Design review of a minibinder against a GspH domain-containing protein

The binder covered a patch of the target made from one face of a helix, a loop bearing a tyrosine, and a serine-containing turn with its flanking strands. The target was the general secretion pathway GspH domain-containing protein from Candidatus Falkowbacteria, possibly a single domain of it. Every structure and effect described here was computed by a predictive model, not measured.

Target sequence: MAVITIPALRHYEPSIKLKAESRQLVSDLRYAQQLTVTEQKTHYVEIDLIGKRYLVVKQENPSSPLKTVGLTEGINWQSVTGFDNNRVVFNSYGAVSQAGQIIIVNDQGNTYTINVKPSGYVQLQQ

Starting binder, 63 residues: DDDEIPEEELPIVKALFWEEYYEHPENFTEIPIPDLNMDNPEDRELFMRALRKFYRKLRRKLQ

Structure prediction before any mutation:
């Protein structure tokens, strides 16, 4: 019988953090979608590769982001493809101007993929 | 029954649709919502068809 100690649990911490961060990003993408649909005003999520963060932004007030979320230490952007200026831009249908993909990775090499489909449907995939 | 969604209600009906879709996507299998391209008029009509069906159900529940 294996005994699990606090040091053994810390081995799994990077995977737990990656999953939580991935779920948070999915939630914030859906939040931006909902804001666009309810307010009938363009919102987007900007992926800041260099700053290791993302922002939820109302297009008409870009200097005052609604949310700024920094990635946890040990978590990085692996790739962001399909989106002009790394912005996931929603319209009044809840759809996106460009479909695309966001991959985040931890120091162990584990990844999560967030697919943004043409309709604006946000899918989390491991 | 009139399936038309009043213009002033359309934003809230769309918002409620997406909330329900994410919670229970299995209830919306008739139309491939994720793959619809809203730049395409035919895909917009498919989306509006799904939305009108949802609106009809919503009105029944609010009665």
């Amino acid at each position: 019988m294996a005994v699990i100690t606090i040091p053994a649990l810390r081995h799994y911490e990077p995977s737990i953090k990656l999953k939580a961060e991935s779920r948070q990003l999915v939630s914030d993408l859906r939040y931006a979608q909902q804001l666009t649909v309810t307010e009938q005003k363009t919102h987007y999520v900007e992926i800041d590769l260099i700053g290791k963060r993302y922002l939820v932004v109302k297009q008409e007030n870009p200097s005052s982001p609604l949310k700024t979320v920094g990635l946890t230490e040990g978590i990085n952007w692996q790739s962001v493809t399909g989106f002009d200026n790394n912005r996931v831009v929603f319209n009044s249908y809840g759809a996106v101007s460009q479909a695309g993909q966001i991959i985040i990775v931890n120091d162990q090499g584990n990844t999560y993929t967030i697919n943004v489909k043409p309709s604006g449907y946000v899918q989390l995939q491991q | 029954d009139d399936d038309e969604i009043p213009e002033e209600e359309l934003p809230i009906v769309k918002a409620l649709f997406w909330e329900e879709y994410y919670e229970h996507p299995e209830n919306f299998t008739e139309i491939p919502i994720p793959d619809l391209n809203m730049d395409n008029p035919e895909d917009r009509e498919l989306f509006m068809r799904a939305l009108r069906k949802f609106y009809r159900k919503l009105r029944r529940k609010l009665q």

The binder met this patch with its first helix, a connecting loop and its second helix. Each mutant was built on the best design so far, called the template, and compared with it. The template changed only where a substitution is said to have been kept.

The first substitution, Lys14→Ile, replaced a first-helix lysine that lay against target Val37 and Tyr93 and hydrogen-bonded to the backbone of target Ser92. Placed in the template, it seemed favorable to predicted binding, and it was kept. Isoleucine gave up the hydrogen bond but still met Val37 and Tyr93, a largely nonpolar pair that probably suited a hydrocarbon side chain better than a charged one.

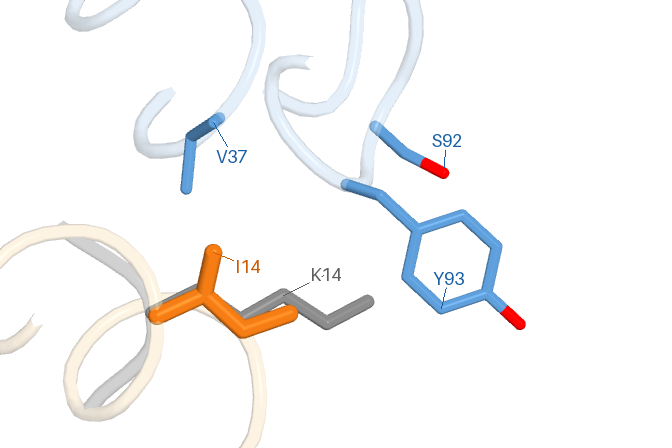
Lys14→Ile beside target Val37, Ser92 and Tyr93, with the old side chain gray, the new one orange and target residues blue. The close-ups each come from a single predicted structure, whose polar contacts are dashed; the description keeps to bonds found in a majority of the models.

Tyr21→His and Ile33→Ser were made together. Tyr21, in the first helix, had rested on target Tyr121, while the backbone of loop residue Ile33 hydrogen-bonded to target Ser119. Relative to the template, this mutant was predicted to bind far worse. His21 found no lasting partner and Ser33 only grazed Ser119. Binder Trp18 gained contact with target Gly120, and binder Met38 lost contact with Ser119. Both new side chains were smaller and more polar, and either could have been responsible.

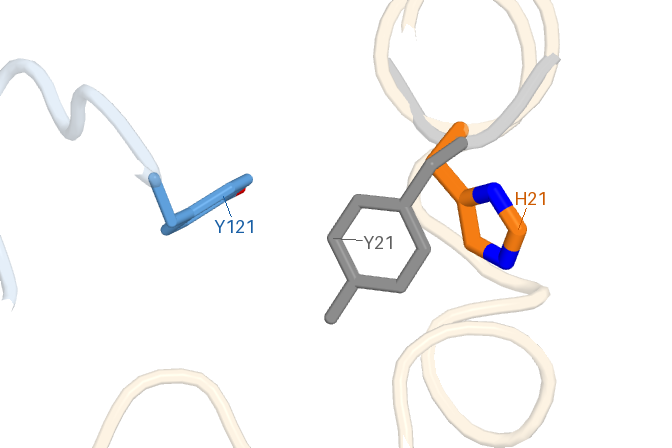
Tyr21→His beside target Tyr121.

Pro34→Asp altered a loop residue that touched target Lys117 and Tyr121 and hydrogen-bonded through its backbone to target Ser119. The mutant's affinity was estimated to be close to the template's. Aspartate preserved all these contacts, suggesting that the proline ring was dispensable and that a negative charge near Lys117 brought no net benefit.

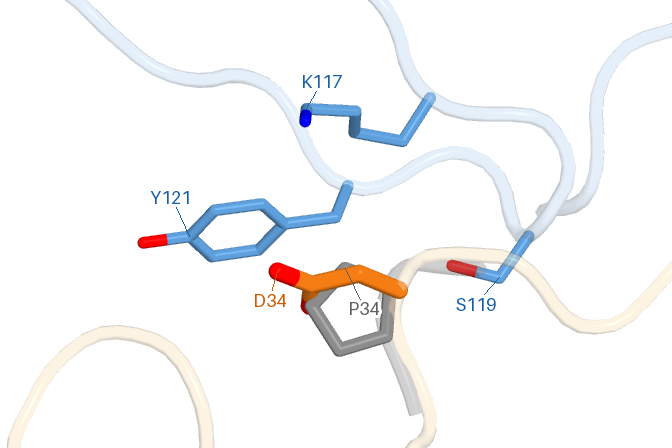
Pro34→Asp with target Lys117, Ser119 and Tyr121.

Leu36→Val shortened a loop residue whose link to the target was a main-chain hydrogen bond with Ser119. Per the model, it probably impaired recognition of the target. The bond survived, but binder Met38 lost contact with Ser119, as did binder Arg44 and Phe47 with target Tyr93. Leucine may have supported the binder's own loop in a way that the smaller valine could not.

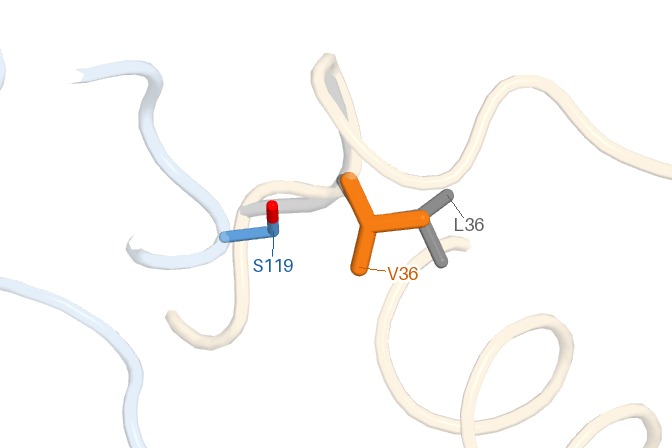
Leu36→Val near target Ser119.

Leu36→Tyr put an aromatic ring at the same position, where the main chain paired with target Ser119. Given this substitution, the model expected greatly diminished binding. The hydrogen bond remained, and the contacts offered no explanation. Tyrosine may have been too bulky for the space that leucine occupied.

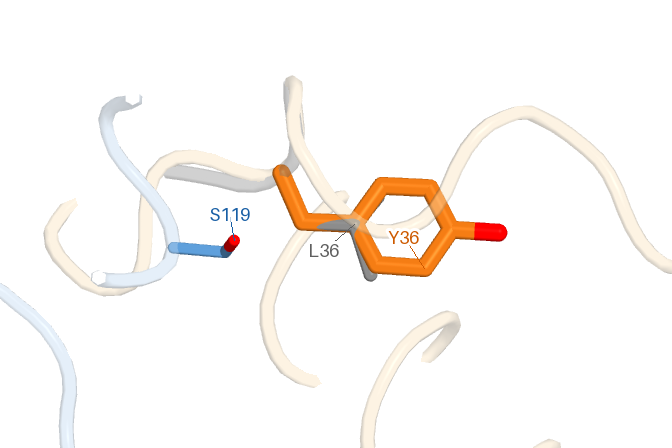
Leu36→Tyr near target Ser119.

Trp18→Ser and Tyr21→Leu changed the first helix. Trp18 had lain against target Gln33, Ser119 and Tyr121 and hydrogen-bonded to the backbone of target Tyr93, while Tyr21 also touched Tyr121. Frankly, the modelled mutant looked like a large step backward. Leu21 still reached Tyr121, but Ser18 only brushed target Gln33 and Gln34, and binder Arg44 and Phe47 lost Tyr93. New contacts, including a salt bridge from binder Asp35 to target Lys117, did not compensate. The missing indole ring was the likelier cause, though this pair could not establish that.

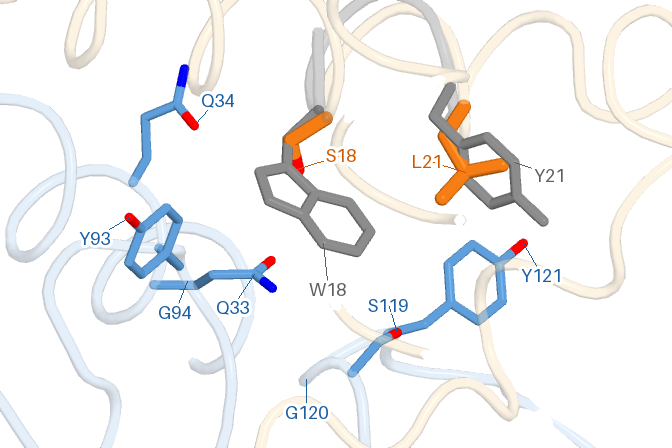
Trp18→Ser and Tyr21→Leu among target residues including Gln33, Gln34, Tyr93, Ser119 and Tyr121.

Ala15→Phe enlarged a first-helix residue whose backbone hydrogen-bonded to target Gln34. In the template, this seemed unfavorable to computed binding. The ring touched target Gln34 and Thr38, but the hydrogen bond disappeared. A small side chain probably let the two helices approach closely at this polar spot.

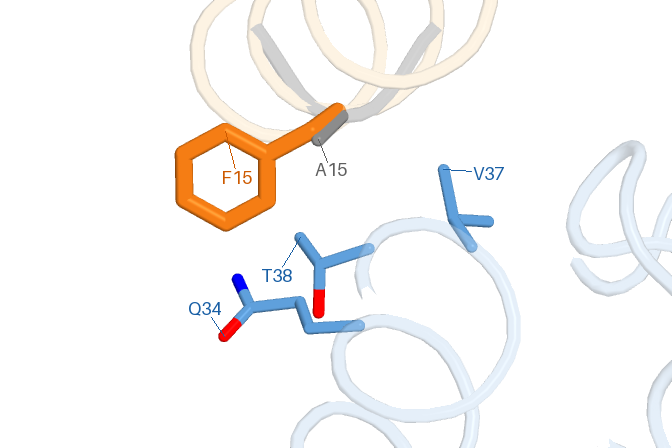
Ala15→Phe facing target Gln34, Val37 and Thr38.

Met48→Ala trimmed a second-helix residue that made only glancing contact with target Tyr93. The mutant was predicted to bind worse than the template. Ala48 had no stable target contact, binder Arg44 lost Tyr93, and binder Met38 lost target Ser119. The methionine may have acted indirectly, bracing neighbors within the binder.

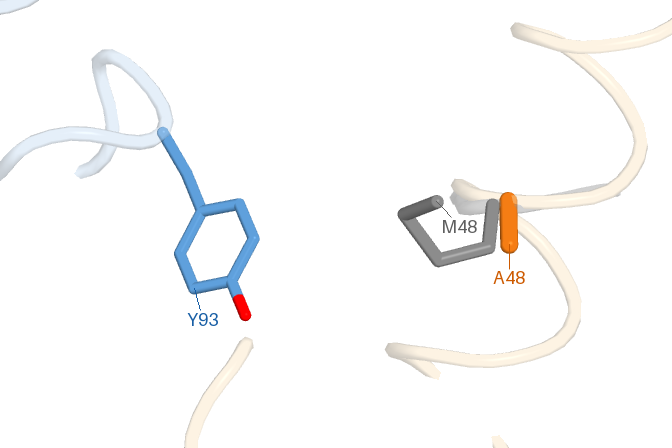
Met48→Ala near target Tyr93.

Ile33→Val and Phe47→Leu came together, the first at a loop position whose backbone bonded to target Ser119, the second at a second-helix position against target Tyr93. Affinity was estimated to be lower than the template's. Both new residues retained those contacts, although binder Met38 lost Ser119 and binder Arg44 lost Tyr93. Reduced hydrophobic bulk may have loosened the local structure, but the two substitutions could not be separated.

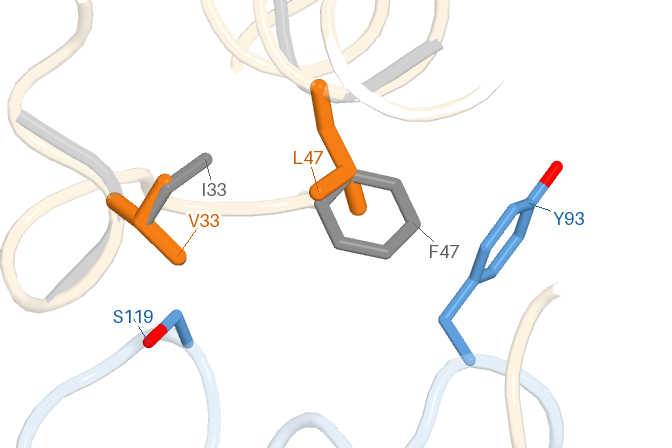
Ile33→Val and Phe47→Leu with target Tyr93 and Ser119.

Tyr21→Ile and Pro34→Gly replaced two residues that touched target Tyr121, the proline also meeting target Lys117 and Ser119. According to the model, recognition of the target was probably left intact. Ile21 still reached Tyr121, while Gly34 retained only the backbone bonds to Ser119. Binder Trp18 added contacts with target Gly94 and Gly120, perhaps offsetting those shed by binder Met38, Arg44 and Phe47. Position 34 appeared to contribute mainly through its backbone.

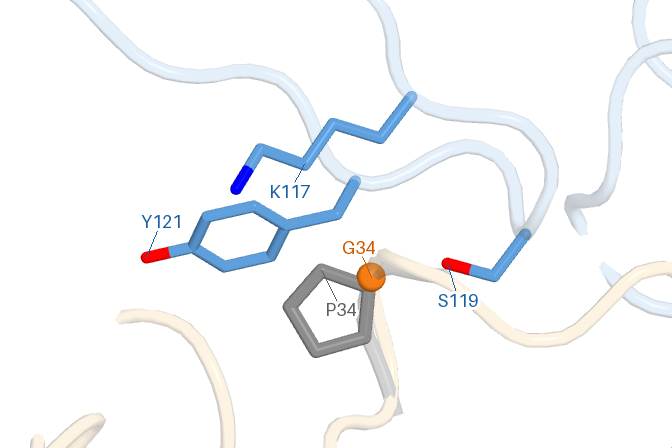
Pro34→Gly with target Lys117, Ser119 and Tyr121.

Phe47→Tyr added a hydroxyl to the second-helix ring that leaned on target Tyr93. The model expected essentially unaltered binding. Tyr47 held the contact and gained a hydrogen bond to the Tyr93 backbone, but binder Trp18 lost its own bond to that backbone, and binder Tyr22 lost one to target Gln33. The gain and losses plausibly cancelled.

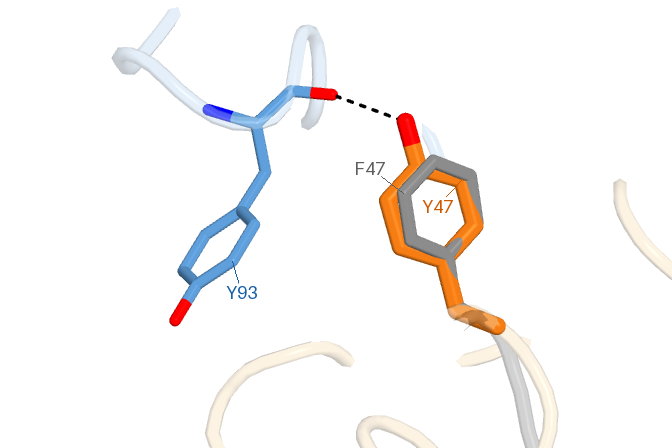
Phe47→Tyr beside target Tyr93.

Pro34→Phe placed a large ring at the loop position touching target Lys117 and Tyr121 and bonded to target Ser119. In the prediction, this mutant looked like a major setback. Phenylalanine met the same residues, but its backbone-to-backbone hydrogen bond with Ser119 was gone, although another bond to that serine remained. Aspartate and glycine had both preserved the pairing, so bulk probably pushed the loop out of position.

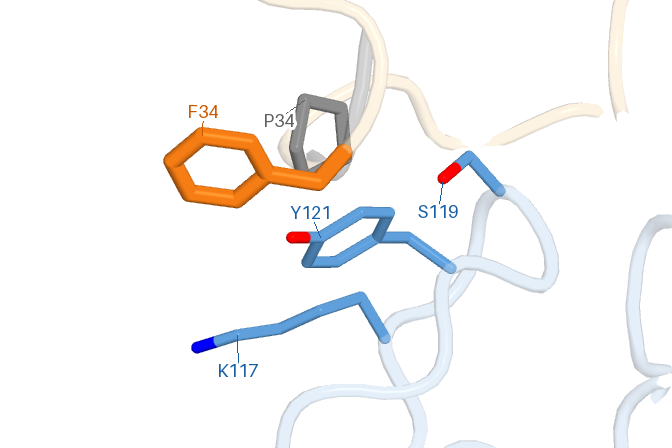
Pro34→Phe with target Lys117, Ser119 and Tyr121.

Glu19→Gln and Asn37→Lys changed two peripheral residues, one in the first helix skimming target Gln34 and one in the loop skimming target Pro118. Placed in the template, the pair seemed favorable to predicted binding, and both were kept. Gln19 remained marginal, whereas Lys37 settled against Pro118. Lysine's long aliphatic stem may have suited the proline ring, or the shift toward positive charge may have helped, but neither substitution was tested alone.

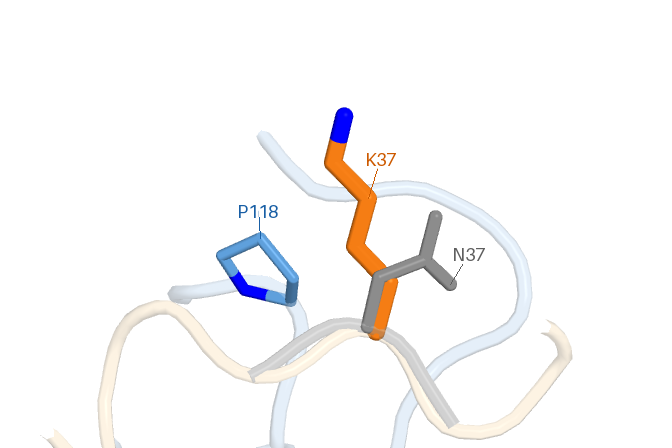
Asn37→Lys beside target Pro118.

Met38→Ile altered a loop residue in contact with target Tyr93, Ala95 and Ser119. The mutant was predicted to bind about as well as the template. Isoleucine covered Tyr93 and Ala95 without reaching Ser119, which suggested that this last contact counted for little and was a poor explanation for earlier declines.

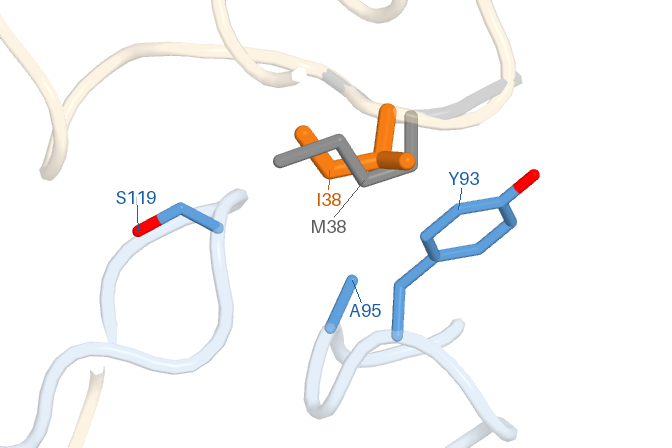
Met38→Ile with target Tyr93, Ala95 and Ser119.

Leu36→Ile swapped in an isomer where the binder's main chain paired with target Ser119. Estimated affinity stayed close to the template's. The hydrogen bond persisted, and only binder Met38's contact with Ser119 lapsed. Taken with valine and tyrosine, this pointed to a preference for an aliphatic side chain of leucine's size, with the branch point mattering little.

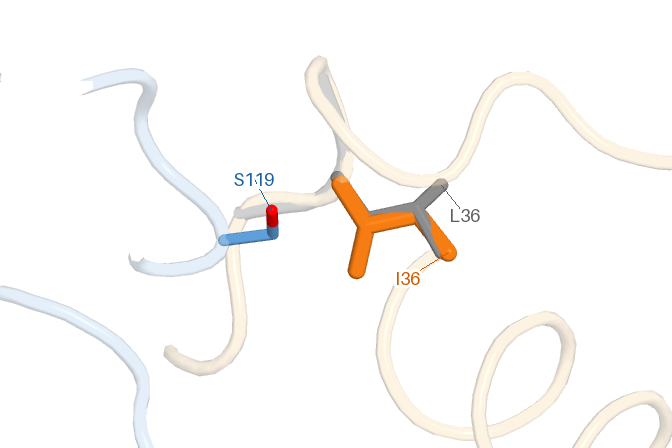
Leu36→Ile near target Ser119.

Pro11→Ile and Arg44→Glu were combined. Pro11, in the first helix, had touched target Gln40, and Arg44, in the second, had lain against target Tyr93. Per the model, the pair probably impaired recognition severely. Both contacts persisted and Ile11 also reached target Thr38, so the contacts did not explain the drop. The charge reversal or an altered helix shape without proline could have been responsible.

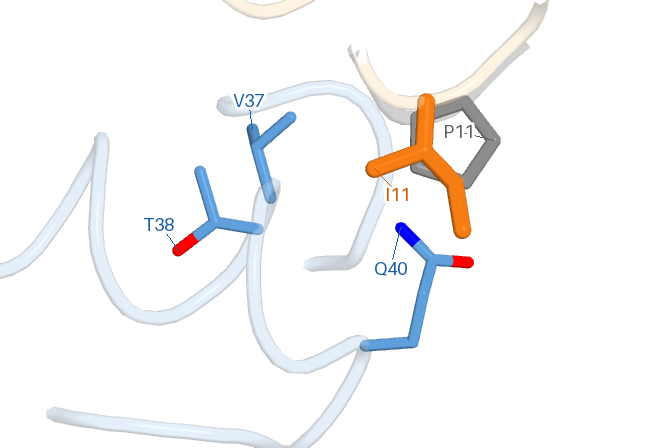
Pro11→Ile facing target Val37, Thr38 and Gln40.

Ile12→Arg introduced a charge at a first-helix position with no persistent target contact. Given this substitution, the model expected improved binding, and it was kept. Arginine made no persistent contact either, leaving the gain without a direct explanation. It may have suited an exposed helical site better, or improved longer-range electrostatics.

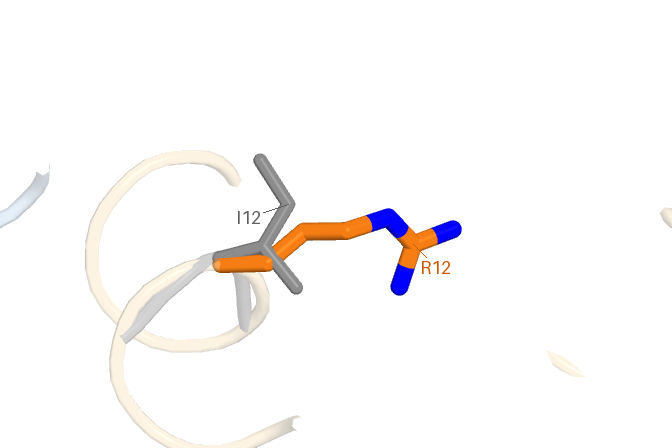
Ile12→Arg, with no target residue close enough to be drawn.

Trp18→Met replaced the ring that spanned target Gln33, Ser119 and Tyr121 and bonded to the backbone of target Tyr93. Honestly, the modelled mutant looked like a long step backward. Methionine touched only target Gln33 and Val37 and lacked the hydrogen bond. As with serine here, the likely problem was losing a broad, flat side chain that joined all three parts of the patch, something hydrophobicity alone did not supply.

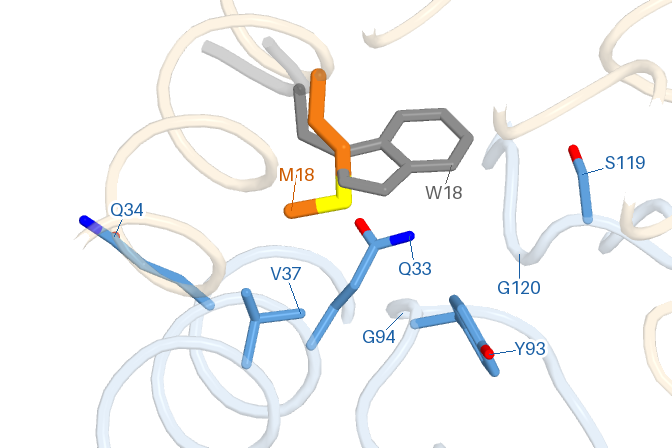
Trp18→Met among target residues including Gln33, Val37, Tyr93 and Ser119.

Glu30→Asp shortened a loop residue that had no regular partner on the target. In the template, it seemed inconsequential for predicted binding. Aspartate likewise stayed out of the interface and carried the same charge, so the target probably saw little difference.

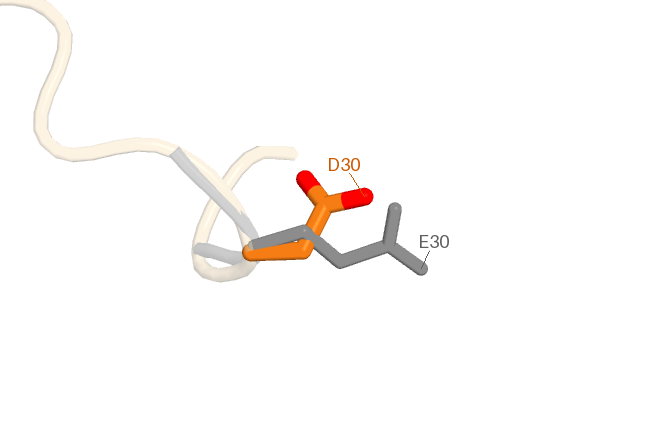
Glu30→Asp, with no target residue near enough to be shown.

The best design carried Lys14→Ile, Glu19→Gln, Asn37→Lys and Ile12→Arg. It was predicted to bind far better than the starting binder, and its interface was modelled with confidence.

Final binder: DDDEIPEEELPRVIALFWQEYYEHPENFTEIPIPDLKMDNPEDRELFMRALRKFYRKLRRKLQ

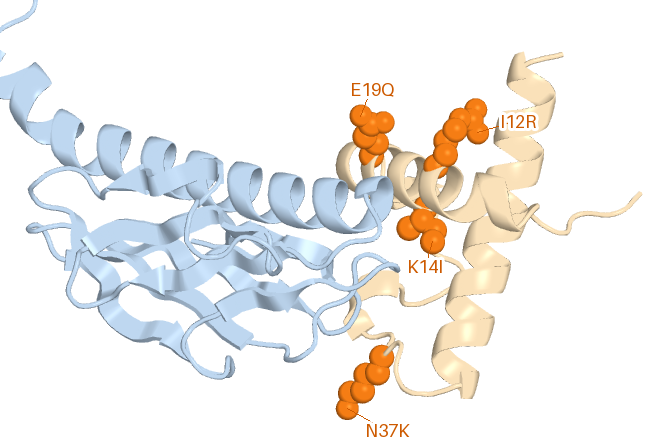
The whole final complex, with the target pale blue, the binder pale orange and side chains that differ from the start as orange spheres.

Overall, the predictions favored a first helix built around tryptophan at binder position 18, contacting target Gln33, Ser119 and Tyr121 and hydrogen-bonding to the backbone of target Tyr93. They preferred isoleucine to lysine at 14, against target Val37 and Tyr93, and a small residue at 15, opposite target Gln34. Position 21 appeared to accept tyrosine or isoleucine against target Tyr121, though it was never varied alone. Binder Tyr22 touched target Arg30 and Tyr121 and hydrogen-bonded to target Gln33, Gly120 and Val122, but its importance went untested.

In the binder loop, the predictions favored backbone hydrogen bonds from positions 33, 34 and 36 to target Ser119, with a compact residue at 34 and leucine or isoleucine at 36. Target Tyr93 was served about equally by methionine or isoleucine at binder position 38 and by phenylalanine or tyrosine at 47, with methionine preferred to alanine at 48. At the binder's periphery, Arg12 and the pairing of Gln19 with Lys37 were favored.

The predictions argued against replacing Trp18, placing aromatic bulk at 15, 34 or 36, and shrinking 36 or 48. They also disfavored His21 with Ser33, Val33 with Leu47, and Ile11 with Glu44, although these binder residues were judged only as pairs.